Student: The target is a GNAT family N-acetyltransferase from Pseudomonas: MPTFELHAAQRDDWPCLDNLLQFYLHDLSQWLPLPLGAHGLFAMQSMEPYWRAAGTLPWLIRVDGQLVGFVTQDQQRRVAGAQYNLGYLFICRGWRRQGLGRAVVKQLLERYSGPWQVLHLEANRPARLFWSQVLEQLSGQPCLGQPCEADGYPATLYLCPGLPSSSTT

The starting nanobody, numbered sequentially, is: EVQLVESGGGVVQPGGSLRLSCAASGFTFSNYAMSWVRQAPGKGPEWVSSISGGEDNTLYADSVKGRFTISRDNSKNTLYLQMNSLRPEDTALYYCAKESELTKPLTYSSQGTLVTVSS

Structure prediction before any mutation:
Amino acid sequence: MPTFELHAAQRDDWPCLDNLLQFYLHDLSQWLPLPLGAHGLFAMQSMEPYWRAAGTLPWLIRVDGQLVGFVTQDQQRRVAGAQYNLGYLFICRGWRRQGLGRAVVKQLLERYSGPWQVLHLEANRPARLFWSQVLEQLSGQPCLGQPCEADGYPATLYLCPGLPSSSTT
Amino acid sequence: EVQLVESGGGVVQPGGSLRLSCAASGFTFSNYAMSWVRQAPGKGPEWVSSISGGEDNTLYADSVKGRFTISRDNSKNTLYLQMNSLRPEDTALYYCAKESELTKPLTYSSQGTLVTVSS
Repeated sequence: MPTFELHAAQRDDWPCLDNLLQFYLHDLSQWLPLPLGAHGLFAMQSMEPYWRAAGTLPWLIRVDGQLVGFVTQDQQRRVAGAQYNLGYLFICRGWRRQGLGRAVVKQLLERYSGPWQVLHLEANRPARLFWSQVLEQLSGQPCLGQPCEADGYPATLYLCPGLPSSSTT
Repeated sequence: EVQLVESGGGVVQPGGSLRLSCAASGFTFSNYAMSWVRQAPGKGPEWVSSISGGEDNTLYADSVKGRFTISRDNSKNTLYLQMNSLRPEDTALYYCAKESELTKPLTYSSQGTLVTVSS
């Protein structure tokens, strides 16, 4: 697993986040009808309200100074017991399947005690495998997904209680 | 295409009440969470409240909790915001927004409805 850093994104980083989001949306277009606009970008409203929203924390992910992705925590919770929602997690394809995604999630859960909500599209089987395994491994107990619907599509929702506070002593 | 049209704004004294409505068309209303967002003069947008497509989950900003109630009527494609105990700091242009839980962007109307709370 490569050594990485999470850098809190500042206002000057928002255009970078917008660009990384285009690659995230391209991955999602495998399962969702996401049309391109006239300039070859996925058509979206301005993301500024999301980046600016109270309780939204965007992080840039770097390996040896190289930008490799981003992750957000936000307040788009549908479960009242959740303290945080994991909004986006994107890692550039060349950096995947090296344990980086799990390590990023572990660091967030260490910094911010839960409970955490995670929501993913059910058809996204890589996300299903990732989240079901990672959340169980990190919490030390099964974290079963609940079937739900997001934007009219089948989805899976997890409520993860967070990391075990301390082991036996 | 997606159309969101707000109404129900106006001028009211502190402590008063207003009910905002948002008529939606151009998408399957019941499939999407909906939000109210407000923008005070000279400030950025502020999220106020959200409601799930099934009407069973509501969230509120701390500044409005206990005073505002979000609701929807999926048979009429209409979103509502009941605003009670209004304060001068609630003065803003109020927009309804269609949310995407999968992609996160909000779709706003172009107009909004103005709420002015002053004595």

Tutor: All structures and binding changes here are computational predictions, not experimental observations.

Student: The first trial changes the binder's tyrosine 32 to histidine. The tyrosine rests against target Asp151. What happens?

Tutor: Computed binding is about unchanged, so the starting design remains the baseline. Histidine keeps that contact and adds a hydrogen bond to Asp151, while the binder shifts position.

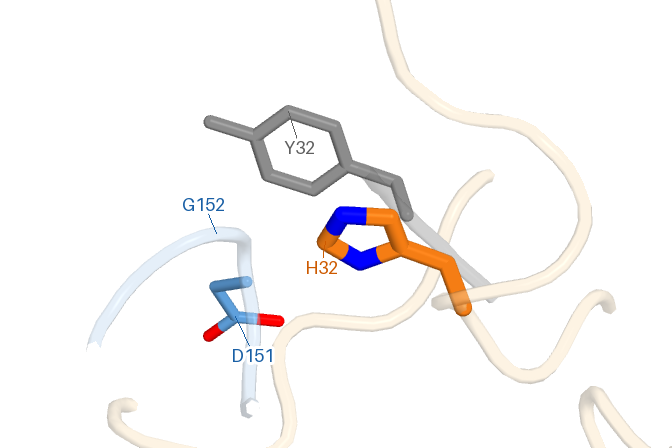
Tyrosine 32 (old, gray) to histidine (new, orange), with target Asp151 and Gly152 (blue). Only one of the repeated predictions is pictured each time, with dashes for its possible hydrogen bonds; only those that persist from model to model count as bonds in the text.

Student: What about asparagine 31 to threonine? The asparagine has no stable target contact.

Tutor: It comes out level in the prediction and is not kept. Threonine only grazes target Asp151 and Gly152, probably too lightly to matter.

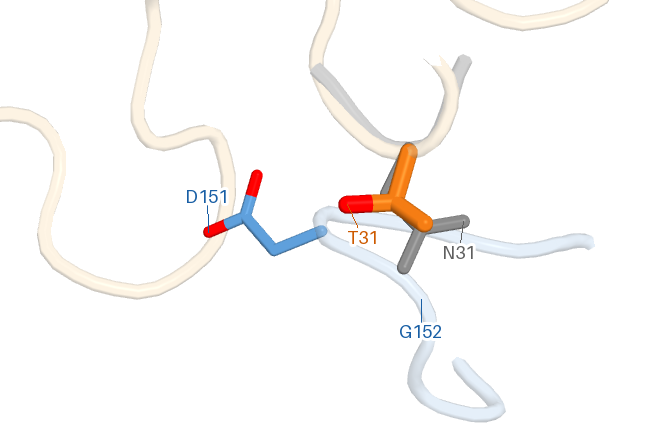
Asparagine 31 to threonine, with target Asp151 and Gly152.

Student: And lysine 104 to threonine? The lysine lies against target Tyr50, Gln76 and Tyr88.

Tutor: That is expected to hurt, so lysine stays. No reliable bound arrangement emerges, leaving no contacts to explain the loss.

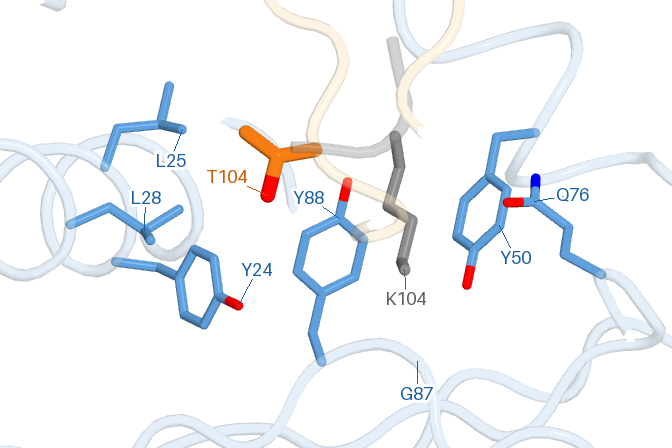
Lysine 104 to threonine, with target residues including Tyr50, Gln76 and Tyr88.

Student: Binder Ser100 hydrogen-bonds to target Asp151. What does serine 100 to histidine do?

Tutor: Predicted binding holds steady, and the baseline stands. Histidine preserves the hydrogen bond, which may matter more than the packing it adds against Asp151.

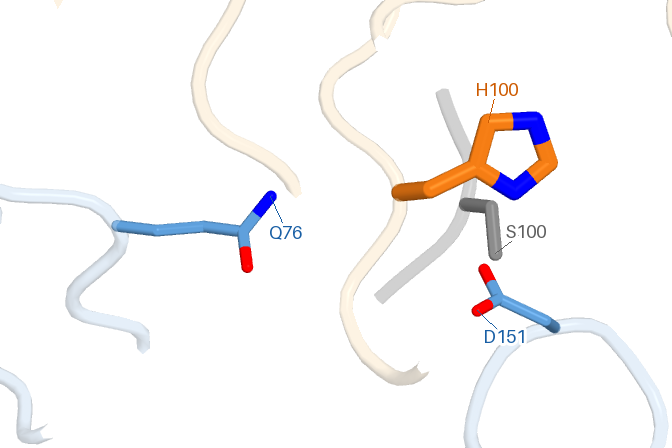
Serine 100 to histidine, with target Gln76 and Asp151.

Student: How about threonine 107 to leucine? The threonine just brushes target Gln45.

Tutor: It is expected to make little difference and is set aside. Leucine finds no lasting contact, so its hydrophobic surface apparently goes unused.

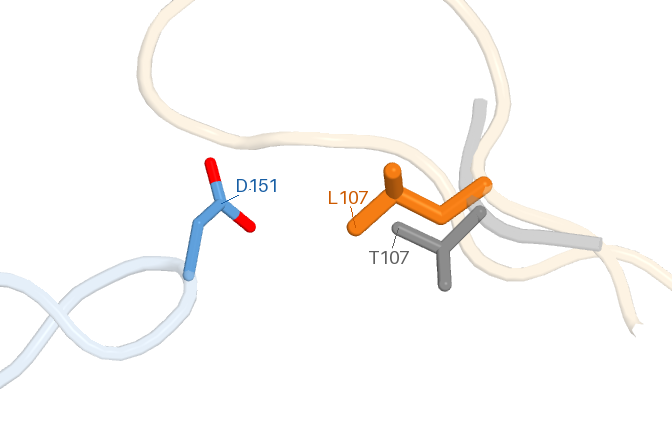
Threonine 107 to leucine, with target Asp151 and the old binder overlaid on the new pose.

Student: Binder Pro105 lightly touches target Met47. What comes of proline 105 to alanine?

Tutor: It is predicted to boost binding greatly and becomes the baseline. Alanine settles against target Met44, and binder Lys104 gains a salt bridge to target Asp74. Removing proline's rigid ring may let the loop seat better.

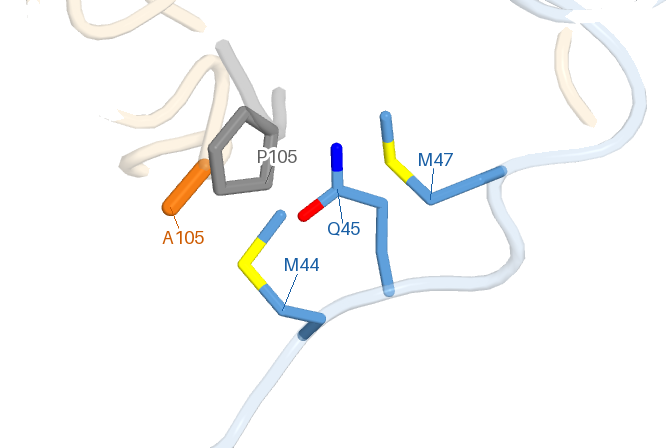
Proline 105 to alanine, with target Met44, Gln45 and Met47.

Student: Binder Asn31 now leans on target Arg78. What about asparagine 31 to glutamate?

Tutor: Computed binding goes down, so asparagine stays. Glutamate hardly reaches Arg78 and forms no salt bridge. An opposite charge seems of little use without suitable geometry.

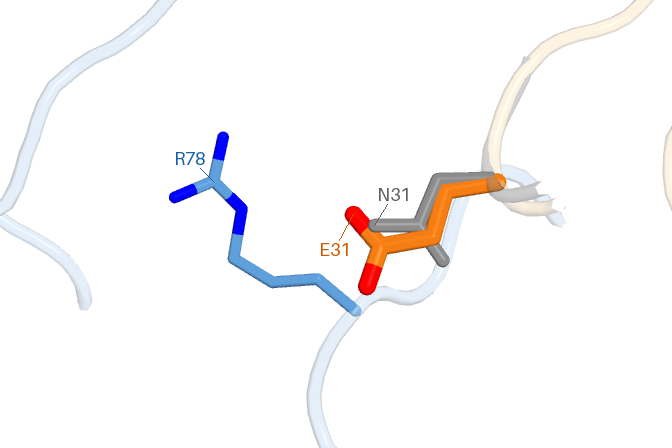
Asparagine 31 to glutamate, with target Arg78 and the old binder overlaid on the new pose.

Student: And tyrosine 108 to histidine? The tyrosine skims target Gln45.

Tutor: It comes out behind in the prediction and is dropped. Histidine has no consistent partner, though losing so faint a contact hardly explains the result.

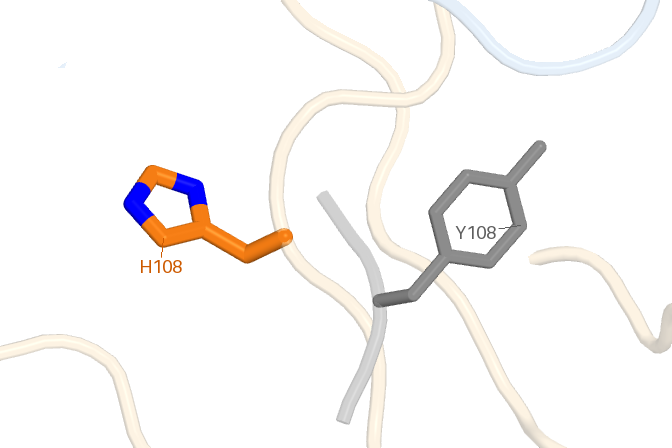
Tyrosine 108 to histidine, with the old binder overlaid on the new pose and no target residue close enough to draw.

Student: What about lysine 104 to leucine? Besides its salt bridge to target Asp74, the lysine touches target Tyr50, Gly87 and Tyr88, and hydrogen-bonds to Gln76 and, through its backbone, Gln45.

Tutor: This is expected to be a much weaker binder, so the baseline holds. Leucine packs similarly but loses those polar bonds. The binder shifts, and its Lys98 and Glu101 lose salt bridges to target Asp151 and Arg78, respectively. Bulk without polar compensation seems poorly tolerated here.

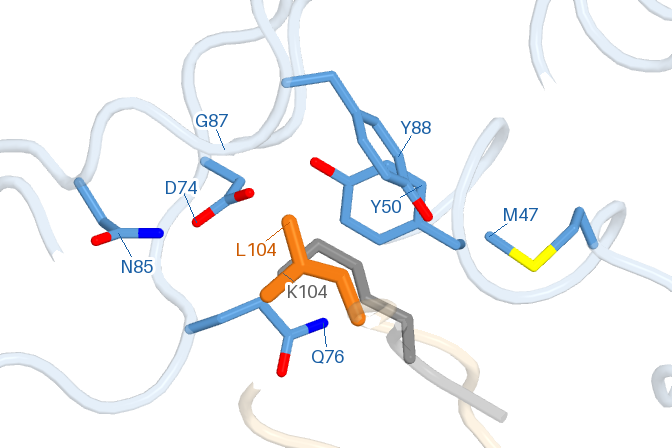
Lysine 104 to leucine, with target residues including Tyr50, Asp74, Gln76 and Tyr88.

Student: Binder Glu101 has that salt bridge to target Arg78 and a backbone hydrogen bond to target Asp151. How does glutamate 101 to leucine fare?

Tutor: Computed binding goes up, and the replacement joins the baseline. Leucine keeps the backbone bond and nestles against target Arg78 and Ala150. Nonpolar packing, with no negative charge beside Asp151, plausibly outweighs the lost bridge.

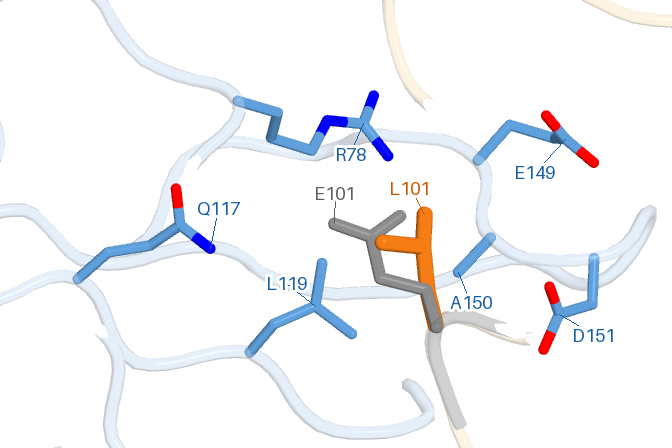
Glutamate 101 to leucine, with target residues including Arg78, Ala150 and Asp151.

Student: And lysine 104 to glycine? In this baseline the lysine touches target Tyr50, Gly87 and Tyr88, and its backbone bonds to target Gln45.

Tutor: That is expected to help and is carried forward. Glycine retains only the backbone bond. Elsewhere, binder Asn31 moves from target Arg78 to Val79, binder Ser52 meets target Gln76, and binder Asp56 forms a salt bridge with Arg78, while some other contacts lapse. Having no side chain may let the binder settle more favorably.

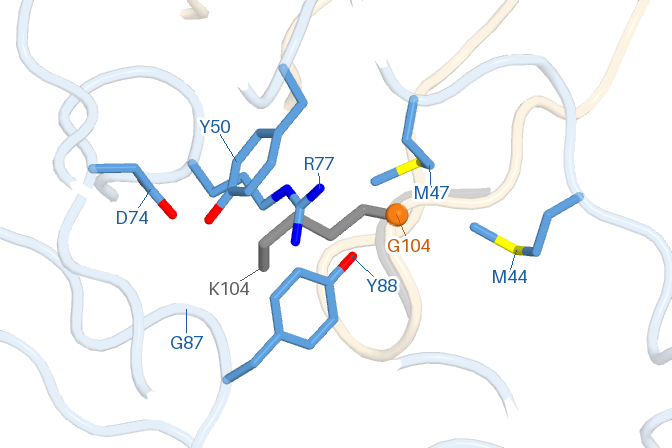
Lysine 104 to glycine, with target residues including Tyr50, Gly87 and Tyr88.

Student: With binder Ser52 against target Gln76, what does serine 52 to glycine do?

Tutor: The prediction is essentially a tie, so serine stays. The Gln76 contact fades, but binder Asn57 gains a hydrogen bond to the backbone of target Gln75, perhaps compensating.

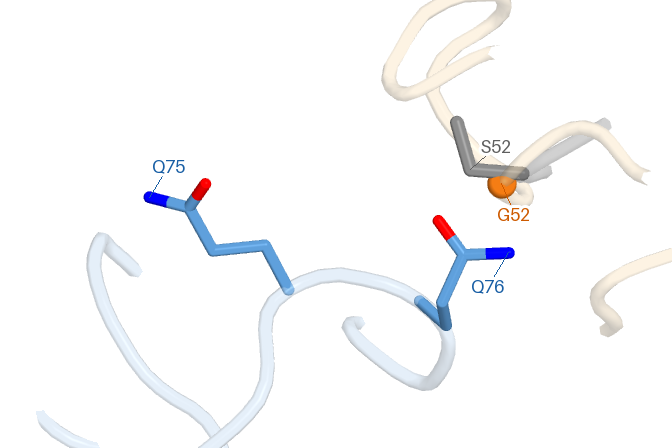
Serine 52 to glycine, with target Gln75 and Gln76.

Student: What about leucine 106 to glycine? The leucine lies along target Gln45 and makes a backbone hydrogen bond to it.

Tutor: It is predicted to diminish binding sharply and is discarded. The bond and most of that packing vanish, as does the salt bridge from binder Glu99 to target Arg77. Leucine's side chain probably helps hold the backbone in place.

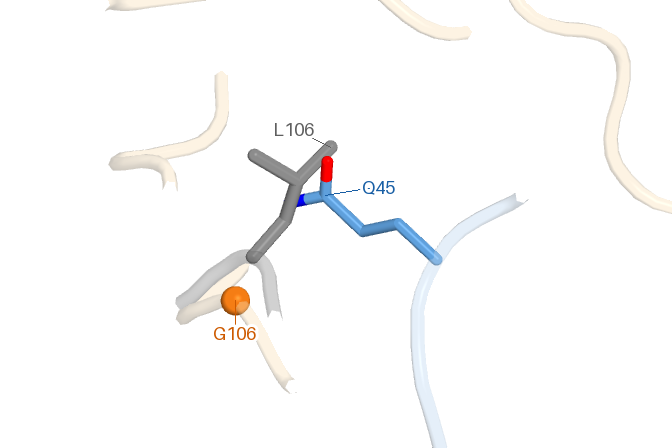
Leucine 106 to glycine, with target Gln45.

Student: And serine 100 to phenylalanine? The serine still hydrogen-bonds to target Asp151.

Tutor: It comes out far behind in the prediction, so serine remains. Phenylalanine touches Asp151, but its ring cannot supply that bond. Since histidine keeps the bond and is tolerated in the starting design, lost polarity is a likelier cause than size alone.

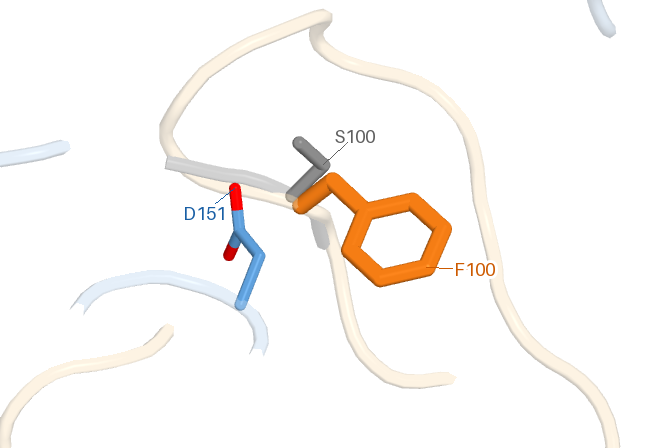
Serine 100 to phenylalanine, with target Asp151.

Student: Binder Gly104 makes just its backbone bond to target Gln45. What follows from glycine 104 to arginine?

Tutor: Computed binding goes down steeply, and glycine stays. Arginine reaches target Met47, Tyr50 and Tyr88 and forms a salt bridge with Asp74. However, the backbone bond disappears, along with contacts made by binder Asn31, Ser52 and Glu99. Accommodating it apparently costs more than it gains.

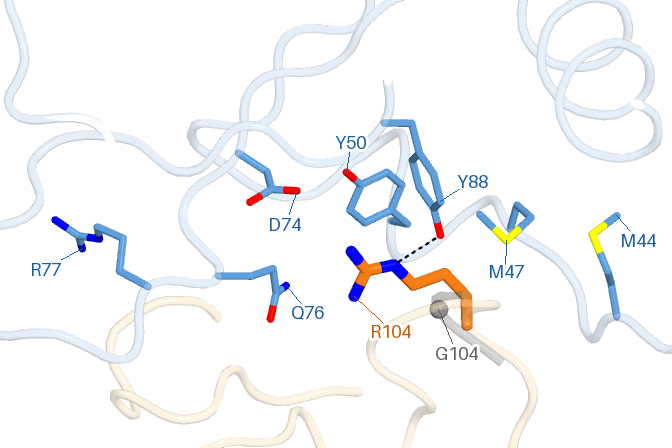
Glycine 104 to arginine, with target residues including Met47, Tyr50, Asp74 and Tyr88.

Student: How about threonine 103 to valine? The threonine sits against target Leu25 and Leu34, its backbone hydrogen-bonded to target Tyr88.

Tutor: That is expected to hurt badly and is not adopted. Valine keeps only the Leu25 contact, and binder Gly104 loses its backbone bond too. The two side chains are similar in shape, so threonine's hydroxyl may help organize the loop.

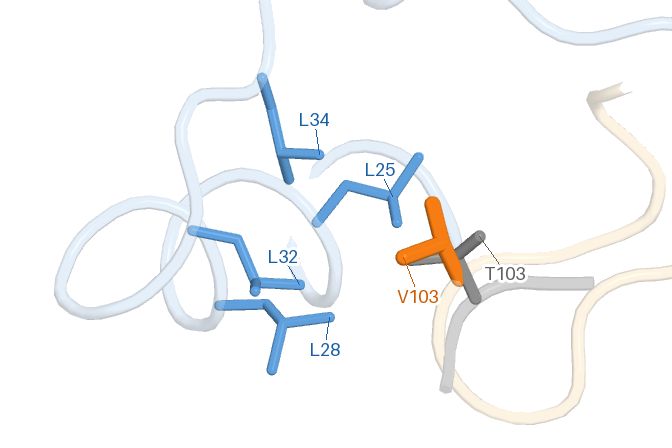
Threonine 103 to valine, with target Leu25, Leu28, Leu32 and Leu34.

Student: Binder Ala105 touches target Met44. What does alanine 105 to phenylalanine do?

Tutor: A weaker binder is expected, so alanine stays. The ring contacts target Leu25, Ala43 and Met47 instead, and binder Gly104 loses its bond to target Gln45. The added bulk may displace the neighboring backbone.

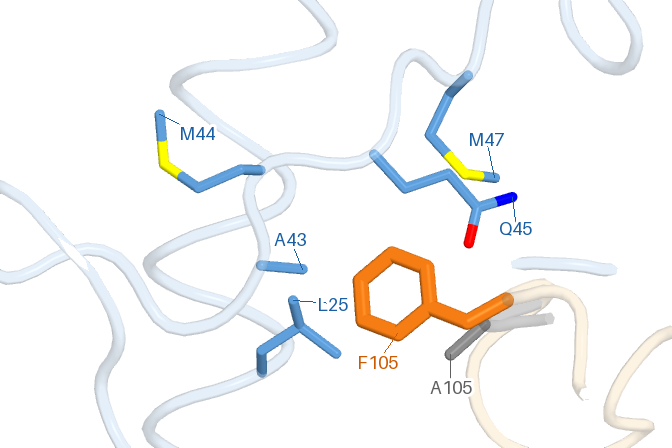
Alanine 105 to phenylalanine, with target Leu25, Ala43, Met44, Gln45 and Met47.

Student: And leucine 101 to glutamate? The leucine now contacts target Arg77, Val79 and Ala150, with its backbone bonded to target Asp151.

Tutor: This reversal is predicted to diminish binding greatly, so leucine remains. Glutamate keeps the backbone bond, touches target Leu119 and regains the bridge to target Arg78. But the binder shifts, and its Asp56 loses its own bridge to that arginine. Nonpolar packing again seems the better fit.

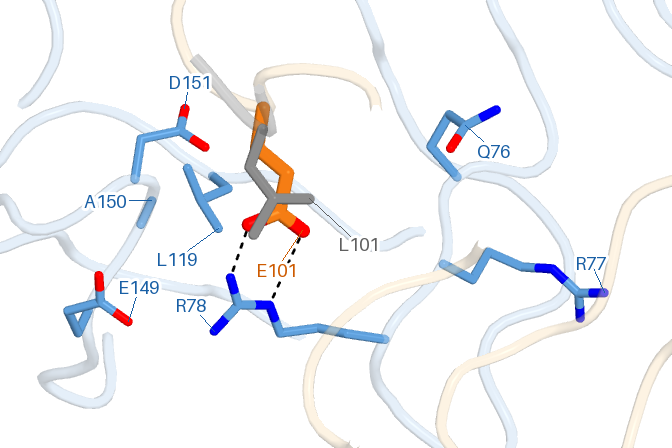
Leucine 101 to glutamate, with target residues including Arg77, Arg78, Leu119 and Asp151.

Student: Which design is best overall?

Tutor: The one combining proline 105 to alanine, glutamate 101 to leucine and lysine 104 to glycine. It comes out far ahead of the start in the prediction, with a confidently modelled interface: EVQLVESGGGVVQPGGSLRLSCAASGFTFSNYAMSWVRQAPGKGPEWVSSISGGEDNTLYADSVKGRFTISRDNSKNTLYLQMNSLRPEDTALYYCAKESLLTGALTYSSQGTLVTVSS

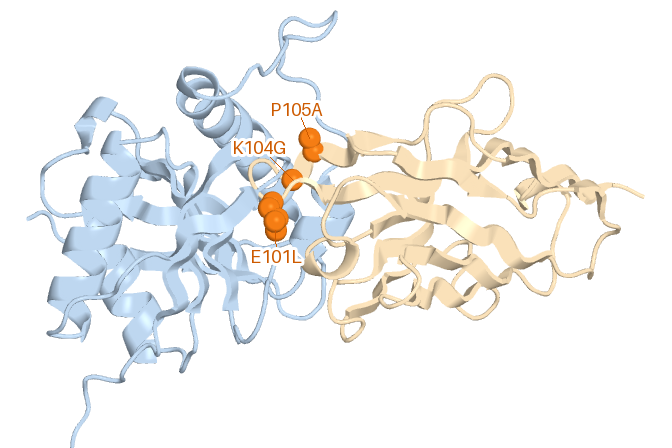
The final complex, with the target pale blue, the binder pale orange and side chains that differ from the start as orange spheres.

Student: What does this target want from a binder?

Tutor: The predictions favor an interface carried by binder positions 100 to 106. Position 100 suits a hydrogen-bond donor for target Asp151. Leucine at 101 covers target Arg77, Val79 and Ala150, while leucine at 102, never varied, meets target Leu32 and Leu121. Both also bond to Asp151 through the backbone.

Further along, the predictions favor threonine at 103 against target Leu25 and Leu34, glycine at 104 and leucine at 106 for backbone bonds to target Gln45, and a small alanine at 105 beside target Met44. Salt bridges from binder Asp56, Lys98 and Glu99 accompany this core.

They disfavor glutamate at 31 or 101, losing the polar group at 100 or 103, bulk at 104, proline or a large ring at 105, glycine at 106 and histidine at 108. An extra salt bridge or larger side chain is not expected to help when it unsettles the surrounding contacts.